An aspartate in a loop of the target, flanked by arginines from the antibody, is the most distinctive residue of this binding site. The target is a TonB C-terminal domain-containing protein from Holophagaceae, and the binder is an antibody Fv. All structures and binding outcomes here are computed, not measured.

Target sequence: MVGGTGKVMDFDFSQIKVKYQPPAPPYPPLAKIAKIQGTVVVEIVVGPDGVPTSAVAKEGPPQLRPTAEAYAMHWRFEPALVNGTPQYARFKLTMPFRLR

Starting binder: VH: EVQLVESGGGLVQPGGSLRLSCAASGFTLSGYTIHWVRQAPGKGLEWVARIIPSGSYTRYADSVKGRFTISADTSKNTAYLQMNSLRAEDTAVYYCSRSYISGRTELDVWGQGTLVTVSS VL: DIQMTQSPSSLSASVGDRVTITCRASQDVGKSLAWYQQKPGKAPKLLIYSADKLESGVPSRFSGSRSGTDFTLTISSLQPEDFATYYCQQDLFYPYTFGQGTKVEIK

Folding the sequences together gives this model.
């Protein structure tokens, strides 16, 4: 059931302005030992103040997903404005994890 | 001239309630984020709460969450801070201030402040 | 919560002196750091935003800089009207947090 107080609008990442991208997190140790690499696609919902409210990995190696989700929650974005009014925004972040 | 004017401060007993007002002139509230910041006597500044009026999107400091409610009436160009279950540590000058919704988020305009004293 | 630690807590200086106040964030806040001046009995006034950008109407003797999580407010030539308390504030993560303040006294 969709919550009653906010509309979540879908955006392509090219329509989103990043305010702050945190430093890359340490590589997950068990994934590093197992040499697991790949790209994680995280679906983010961002509130009208540009702060993530949720981050859920939709694609990518399962061993990398929790790190990608936690990392995404520390990003900050400019509010997505529609006719000057800030909205809840849903979009995808693509996060490559590579050793070396 | 861009201004914020606080009112509604006063003396109240612990456990009591008080409502502060922040009247804006020279700009429309709906285009900005409105904040409350407090300063206990002789102490530093503490951020309390903020609202984005165009959807009543609120955030609170943990020290006031559940006791204080920030709101805005855009038709009156005024923001409010409803303070319930007041404690001695809530004694402070309460400032309202504004920031942009997007881009710059620092507090560029401040009111003169209104004193709240919580004393038995 | 992000802790903002200012240094020094107070200082005394002569007119014309170069004054430096530092502020350290407990975690990265990017450039989202503001400096405010507060004179006794008055509301704070914005001096510097985005770590190093001067607010309109603020004298050019004020400047800000950043090195990682260390931020500096500099007054190049202290004037009598600069007697005040100065606060840094991070505005990237809620709750917004202020440093404890630095009181500048003019001799």
């Amino acid at each position: 059931m969709v919550g009653g107080t906010g509309k979540v609008m879908d955006f392509d990442f090219s329509q989103i302005k990043v305010k702050y991208q945190p430093p890359a997190p340490p590589y997950p140790p068990l994934a590093k030992i197992a040499k697991i690499q790949g790209t994680v696609v995280v679906e983010i919902v961002v509130g009208p103040d540009g702060v993530p409210t949720s981050a859920v990995a939709k694609e990518g190696p399962p061993q990398l997903r929790p790190t990608a989700e936690a990392y995404a929650m520390h990003w900050r974005f400019e509010p997505a404005l529609v006719n000057g009014t800030p909205q809840y925004a849903r979009f995808k972040l693509t996060m490559p994890f590579r050793l070396r | 001239e861009v201004q914020l004017v606080e009112s509604g401060g006063g003396l109240v007993q612990p456990g009591g309630s008080l409502r502060l007002s922040c009247a804006a002139s020279g700009f429309t509230l709906s285009g900005y984020t409105i904040h409350w910041v407090r300063q206990a006597p002789g102490k530093g500044l503490e951020w309390v709460a903020r609202i984005i009026p165009s959807g009543s999107y609120t955030r609170y400091a943990d020290s006031v969450k559940g006791r204080f409610t920030i709101s805005a009436d855009t038709s009156k160009n005024t923001a409010y801070l409803q303070m319930n279950s007041l404690r001695a540590e809530d004694t402070a000058v309460y400032y309202c201030s504004r920031s942009y919704i997007s881009g710059r988020t620092e507090l560029d305009v401040w009111g003169q402040g209104t004193l709240v004293t919580v004393s038995s | 919560d992000i802790q903002m630690t200012q240094s020094p807590s107070s200082l005394s200086a002569s007119v014309g002196d170069r004054v430096t106040i530092t502020c350290r964030a407990s975690q990265d806040v990017g450039k989202s750091l503001a400096w405010y001046q507060q004179k006794p009995g008055k509301a704070p006034k914005l001096l510097i935003y985005s770590a190093d950008k001067l607010e309109s109407g603020v004298p050019s003797r004020f400047s800000g800089s950043r090195s990682g999580t260390d931020f500096t407010l500099t007054i190049s030539s202290l004037q009598p009207e600069d007697f005040a308390t100065y606060y840094c504030q991070q505005d990237l993560f809620y709750p917004y947090t202020f440093g404890q303040g630095t009181k500048v006294e003019i001799k």

The prefixes H: and L: mark the binder's heavy and light chains, each numbered sequentially, and target residues have no prefix. Each variant is made from the template, the best design so far.

At the start, the aspartate, Asp49, forms salt bridges with H:Arg50 and H:Arg59 of CDR-H2. CDR-H3 reaches Lys19, Glu78, Pro79 and Pro86, while the light chain covers Lys19, Tyr20, Val51 and Arg76.

## H:G103D

Suppose H:G103D were present in CDR-H3. Would the antibody become a poorer binder? Yes, it is predicted to be poorer.

The backbone of H:Gly103 hydrogen-bonds to Glu78. Aspartate keeps that bond but brings its negative charge close to the glutamate's, so repulsion is the likely cost. The template keeps glycine.

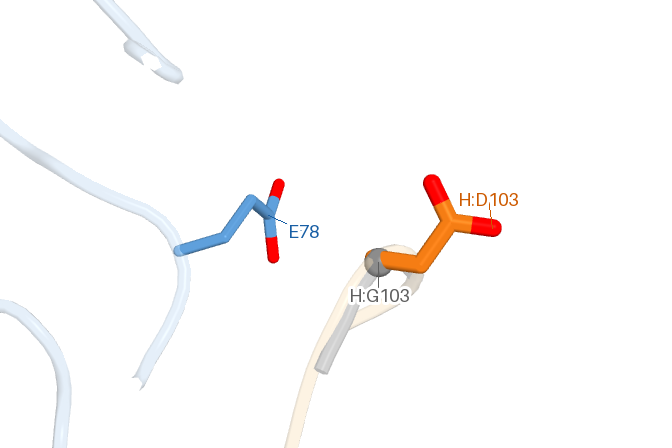
H:G103D beside Glu78, with the old residue gray, the new one orange and the target blue. Here and below, any dashes link polar atoms that lie close in one sampled model; the description keeps to bonds found in a majority of the models.

## H:Y57F

Will the target be bound less tightly after H:Y57F? No, predicted binding is about equally tight.

H:Tyr57 in CDR-H2 rests against Pro48 and Tyr88. Phenylalanine keeps these contacts and also meets Gly3 and Gly4, suggesting that the ring serves well enough without its hydroxyl. The replacement is not carried forward.

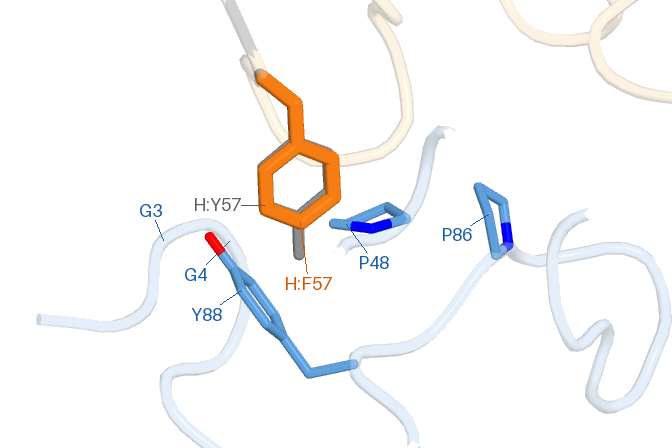
H:Y57F with target residues Gly3, Gly4, Pro48, Pro86 and Tyr88.

## H:I52V

Where does the H:I52V variant stand relative to the template? It falls behind in predicted binding.

H:Ile52 in CDR-H2 lies against Asp49. Valine, one carbon shorter, loses that contact and only grazes Pro86. Elsewhere, H:Tyr57 gains contact with Asp49 and L:Leu92 loses Lys19. Isoleucine's extra reach appears useful, and it stays.

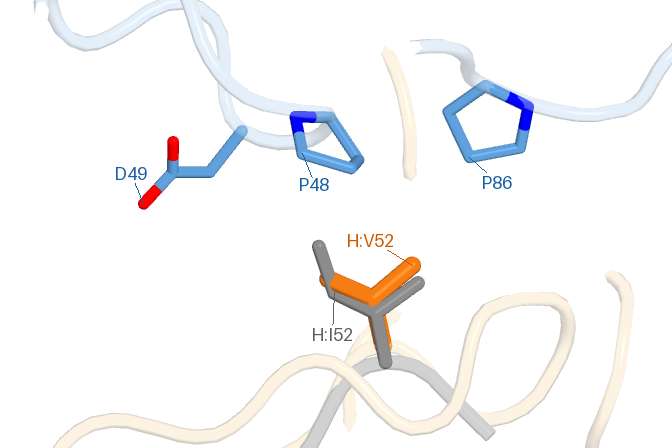
H:I52V with target residues Pro48, Asp49 and Pro86.

## H:S54E and H:S102T

Would you expect H:S54E with H:S102T to loosen the binder's hold? No, the modelled hold is about the same.

In CDR-H2, H:Ser54 skims Thr85 and Pro86, and glutamate skims only Thr85. In CDR-H3, H:Thr102 keeps serine's contact with Pro79 and, larger by a methyl group, also reaches Leu81. The pair brings no net gain, and neither replacement is kept.

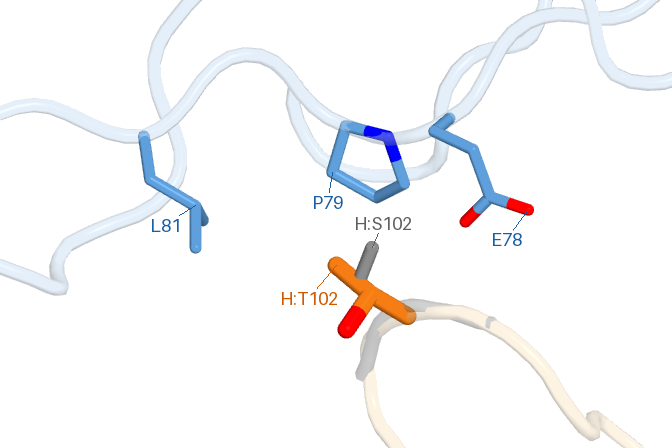
H:S102T with target residues Glu78, Pro79 and Leu81.

## H:R59Y and L:D28K

Would you agree that H:R59Y with L:D28K makes a better binder than the template? No, it is predicted to bind far worse.

In the template, H:Arg59 pairs with Asp49 and touches Val51, while L:Asp28 in CDR-L1 lies against Tyr20 and hydrogen-bonds to it. The variant cannot be placed reliably on the target, so its contacts are unknown. Losing either polar interaction could explain the drop, and both replacements are discarded.

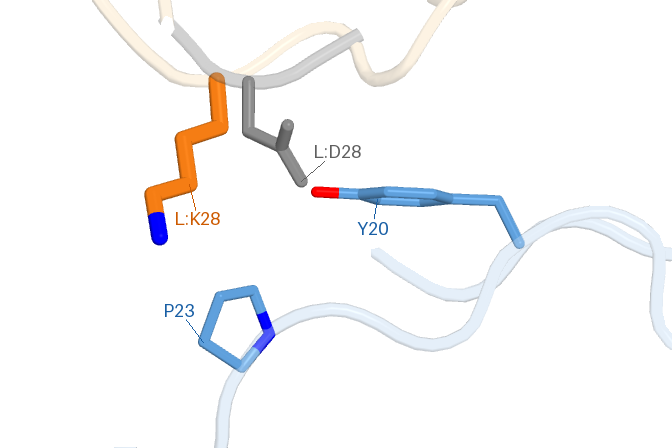
L:D28K with target residues Tyr20 and Pro23.

## H:S54K

Is it true that H:S54K would leave binding unaffected? No, predicted binding rises.

Where serine only brushes Thr85 and Pro86, lysine settles against both and hydrogen-bonds to the backbone of Gly84. Its length and terminal amine probably work together, since the glutamate tried earlier is also long but cannot donate a hydrogen bond to a backbone carbonyl. This variant becomes the template.

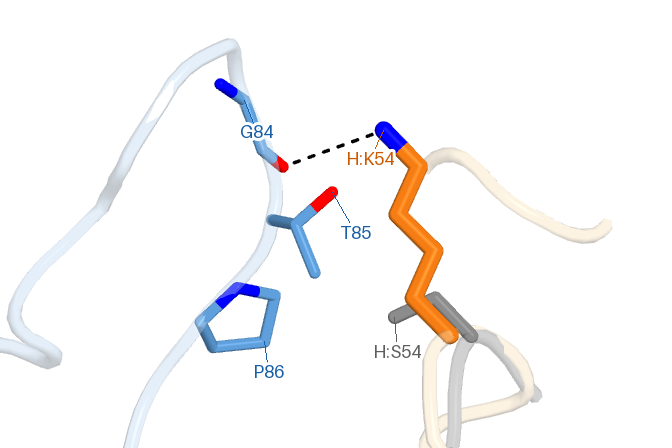
H:S54K with target residues Gly84, Thr85 and Pro86.

## H:Y57T and L:Y94R

Suppose H:Y57T and L:Y94R were present. Would the antibody bind more poorly? Yes, far more poorly in the prediction.

In this template H:Tyr57 contacts Pro48 and Asp49, and threonine retains only Pro48. L:Tyr94 in CDR-L3 grazes Asp49 and Val51, whereas arginine forms a salt bridge with Asp49. The lost aromatic rings, or another positive charge crowded around Asp49, may outweigh that bridge. Neither replacement can be blamed alone, and neither is kept.

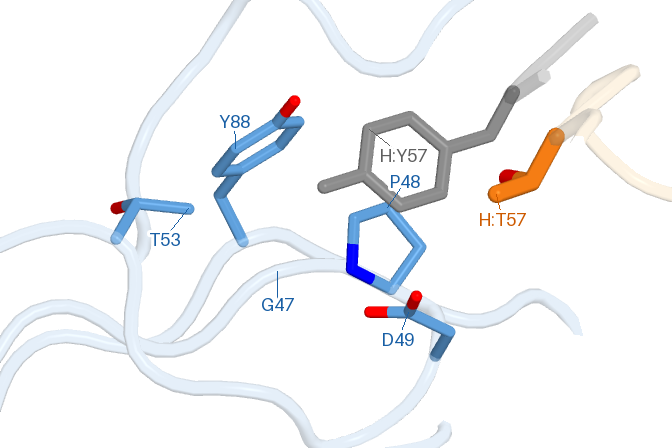
H:Y57T with target residues Gly47, Pro48, Asp49, Thr53 and Tyr88.

## L:D28E and L:G30D

Will the target be held less tightly after L:D28E and L:G30D? Yes, the computed hold is weaker.

Both sit in CDR-L1. L:Glu28 still touches Tyr20 but loses the hydrogen bond that aspartate makes. L:Asp30 presses against Tyr20, which glycine scarcely reaches, and L:Leu92 loses Lys19. The hydrogen bond may depend on aspartate's shorter length, though the two effects are not separated. The template is unchanged.

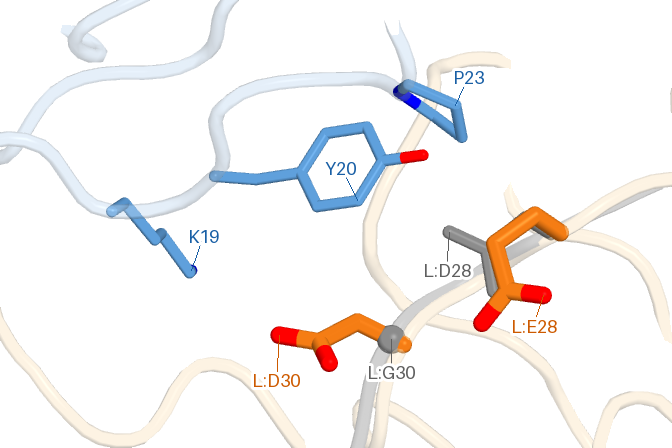
L:D28E and L:G30D with target residues Lys19, Tyr20 and Pro23.

## L:L92E and L:F93K

Where does the variant with L:L92E and L:F93K stand against the template? Its predicted binding is far behind.

L:Leu92 and L:Phe93 in CDR-L3 both lie against Tyr20 and Arg76, and the leucine also meets Lys19. No dependable bound structure emerges for the variant. Charged side chains probably substitute poorly for hydrophobic cover over a ring and the carbon stretches of lysine and arginine. Both original residues stay.

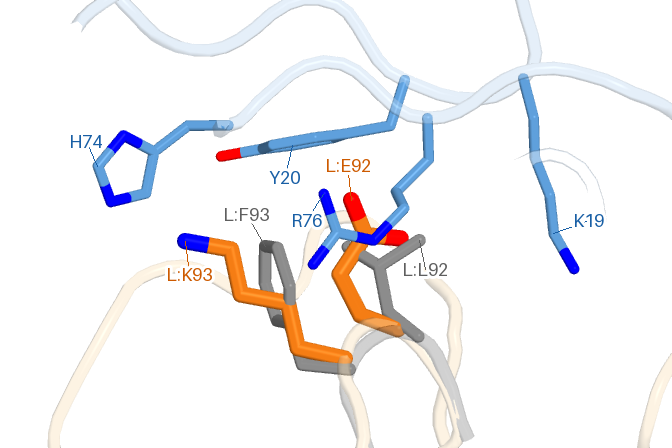
L:L92E and L:F93K overlaid on the template's pose, with Lys19, Tyr20, His74 and Arg76.

## H:I52P and L:D91T

Would you expect H:I52P with L:D91T to loosen the hold? Yes, the modelled hold loosens greatly.

Proline gives up isoleucine's contact with Asp49 and finds no steady partner. Light-chain position 91 only skims Lys19 with either residue. L:Leu92 gains a backbone hydrogen bond to Arg76 but loses Lys19, and H:Lys54 loses its bond to Gly84. Proline may distort CDR-H2, although L:D91T could also contribute. Both are dropped.

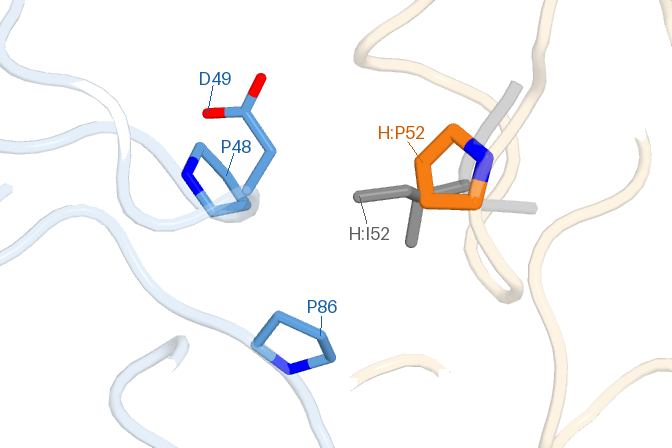
H:I52P with target residues Pro48, Asp49 and Pro86.

## L:G30E and L:Y94D

Would you agree that L:G30E with L:Y94D improves on the template? No, predicted binding is far worse.

L:Gly30 makes only glancing contact with Tyr20, as does L:Tyr94 with Asp49 and Val51. The variant's placement is too uncertain to give contacts. Repulsion between L:Asp94 and Asp49 is plausible, but the arginine variant also fared badly, so losing the ring may matter too. L:Glu30 may share the blame, and neither replacement is kept.

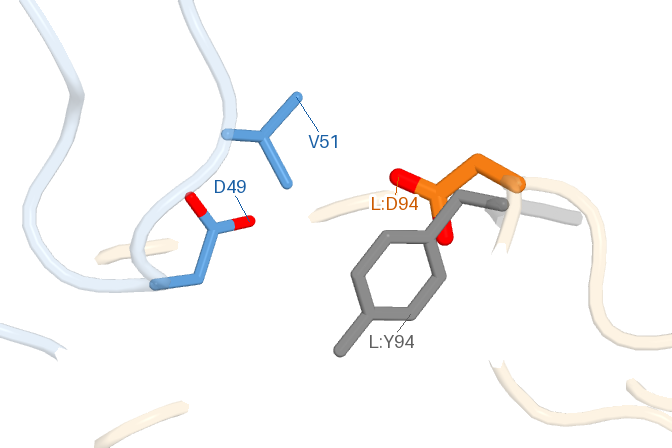
L:Y94D overlaid on the template's pose, with Asp49 and Val51.

## H:T105D

Is it true that H:T105D would leave binding unaffected? Yes, computed binding is essentially unchanged.

H:Thr105 in CDR-H3 hydrogen-bonds to Lys19, and aspartate turns this into a salt bridge. The added attraction may be offset by the cost of stripping water from a charged group. Threonine stays.

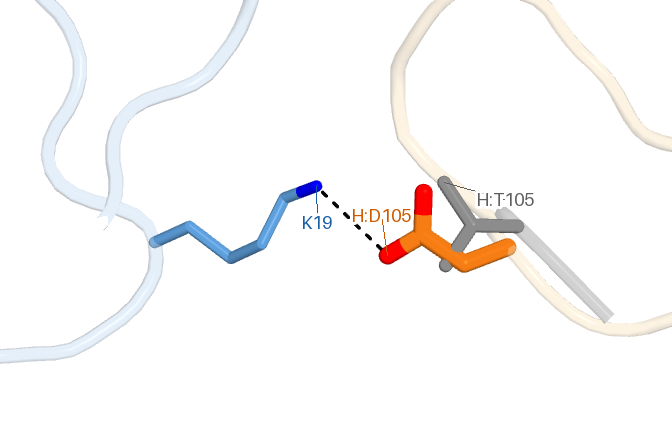
H:T105D with target residue Lys19.

## H:T33N and L:K53N

Suppose H:T33N and L:K53N were present. Would the antibody become a poorer binder? No, it is predicted to be a better one.

Neither position, in CDR-H1 and CDR-L2 respectively, touches the target steadily before or after. H:Ile52 gains contact with Pro48, but the contacts do not clearly explain the improvement or assign it to either replacement. Both join H:S54K in the new template.

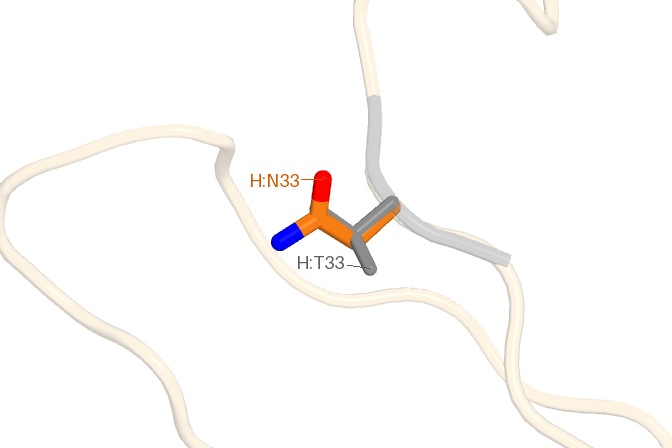
H:T33N, with no target residue close enough to be drawn.

## H:Y57F revisited

Will the target be bound less tightly after H:Y57F in this template? No, about equally tightly in the prediction.

H:Tyr57 now contacts Val2, Pro48 and Tyr88. Phenylalanine loses Val2 but keeps the others, again suggesting that the hydroxyl is dispensable. The template retains tyrosine.

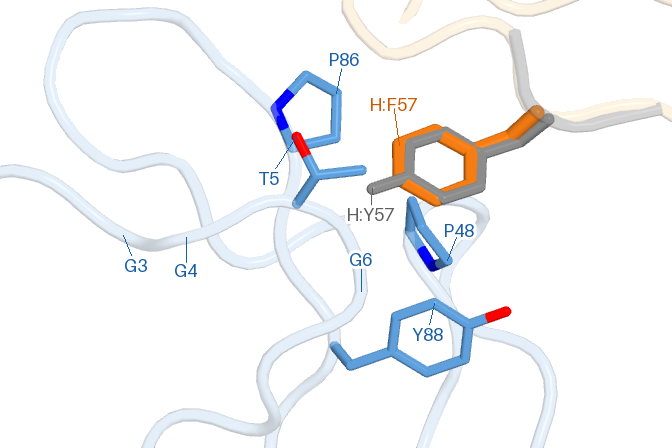
H:Y57F with target residues Gly3 to Gly6, Pro48, Pro86 and Tyr88.

## H:G55Y and H:Y57F

Where does H:G55Y with H:Y57F stand relative to the template? It trails in predicted binding.

H:Gly55 in CDR-H2 lightly touches Val2, Gly3 and Gly4. Tyrosine there lies against Gly6, Pro48, Pro86 and Gln87, and hydrogen-bonds to Gln87 and the backbones of Gly4 and Pro86. H:Phe57 keeps Pro48 but trades Val2 and Tyr88 for Asp49, and H:Ile101 gains contact with Pro86.

Because H:Y57F alone is neutral, H:G55Y is the likely cause, by itself or in combination. Its added contacts do not explain the loss, though a bulky residue might strain a loop shaped around glycine. Neither replacement is kept.

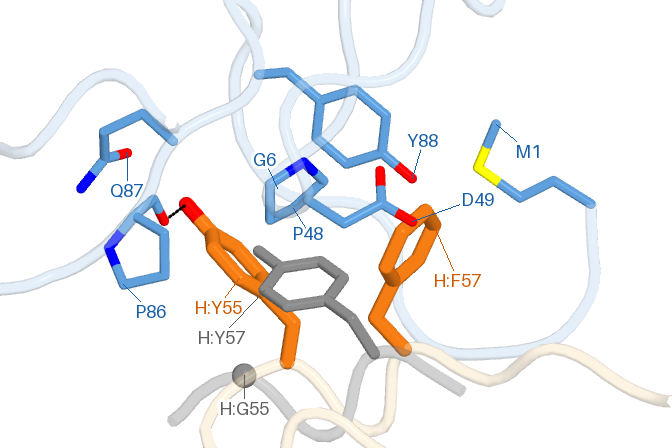
H:G55Y and H:Y57F with target residues including Gly6, Pro48, Asp49, Pro86, Gln87 and Tyr88.

## What the target wants

The best design carries H:S54K, H:T33N and L:K53N. It is predicted to bind better than the start, with a confidently modelled interface.

Final binder: VH: EVQLVESGGGLVQPGGSLRLSCAASGFTLSGYNIHWVRQAPGKGLEWVARIIPKGSYTRYADSVKGRFTISADTSKNTAYLQMNSLRAEDTAVYYCSRSYISGRTELDVWGQGTLVTVSS VL: DIQMTQSPSSLSASVGDRVTITCRASQDVGKSLAWYQQKPGKAPKLLIYSADNLESGVPSRFSGSRSGTDFTLTISSLQPEDFATYYCQQDLFYPYTFGQGTKVEIK

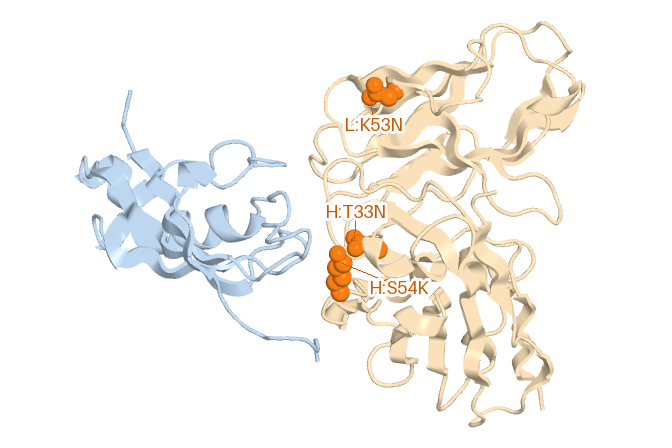
The final complex, with the target pale blue, the binder pale orange and the side chains from H:T33N, H:S54K and L:K53N as orange spheres.

Around Asp49 and Pro48, the predictions favor keeping the positive charges of H:Arg50 and H:Arg59, the hydrophobic reach of H:Ile52, and an aromatic ring at heavy-chain position 57. Around Tyr20 and Arg76, they favor hydrophobic L:Leu92 and L:Phe93, with L:Asp28 as a short hydrogen-bonding partner for Tyr20. Much of this evidence comes from paired replacements, and the case for H:Arg50 rests on contacts alone.

Near Thr85, the predictions prefer H:Lys54 to serine, although the final model retains only its packing against Thr85. Opposite Lys19, heavy-chain position 105 accepts threonine or aspartate. The asparagine pair H:Asn33 and L:Asn53 is favored despite making no steady target contact.

The predictions disfavor an acid beside Glu78 and a shorter side chain in place of H:Ile52. They also argue, less directly, against bulk in place of H:Gly55 and against charges at light-chain positions 92 to 94. On this surface, an added salt bridge or more packing does not by itself mean better predicted binding.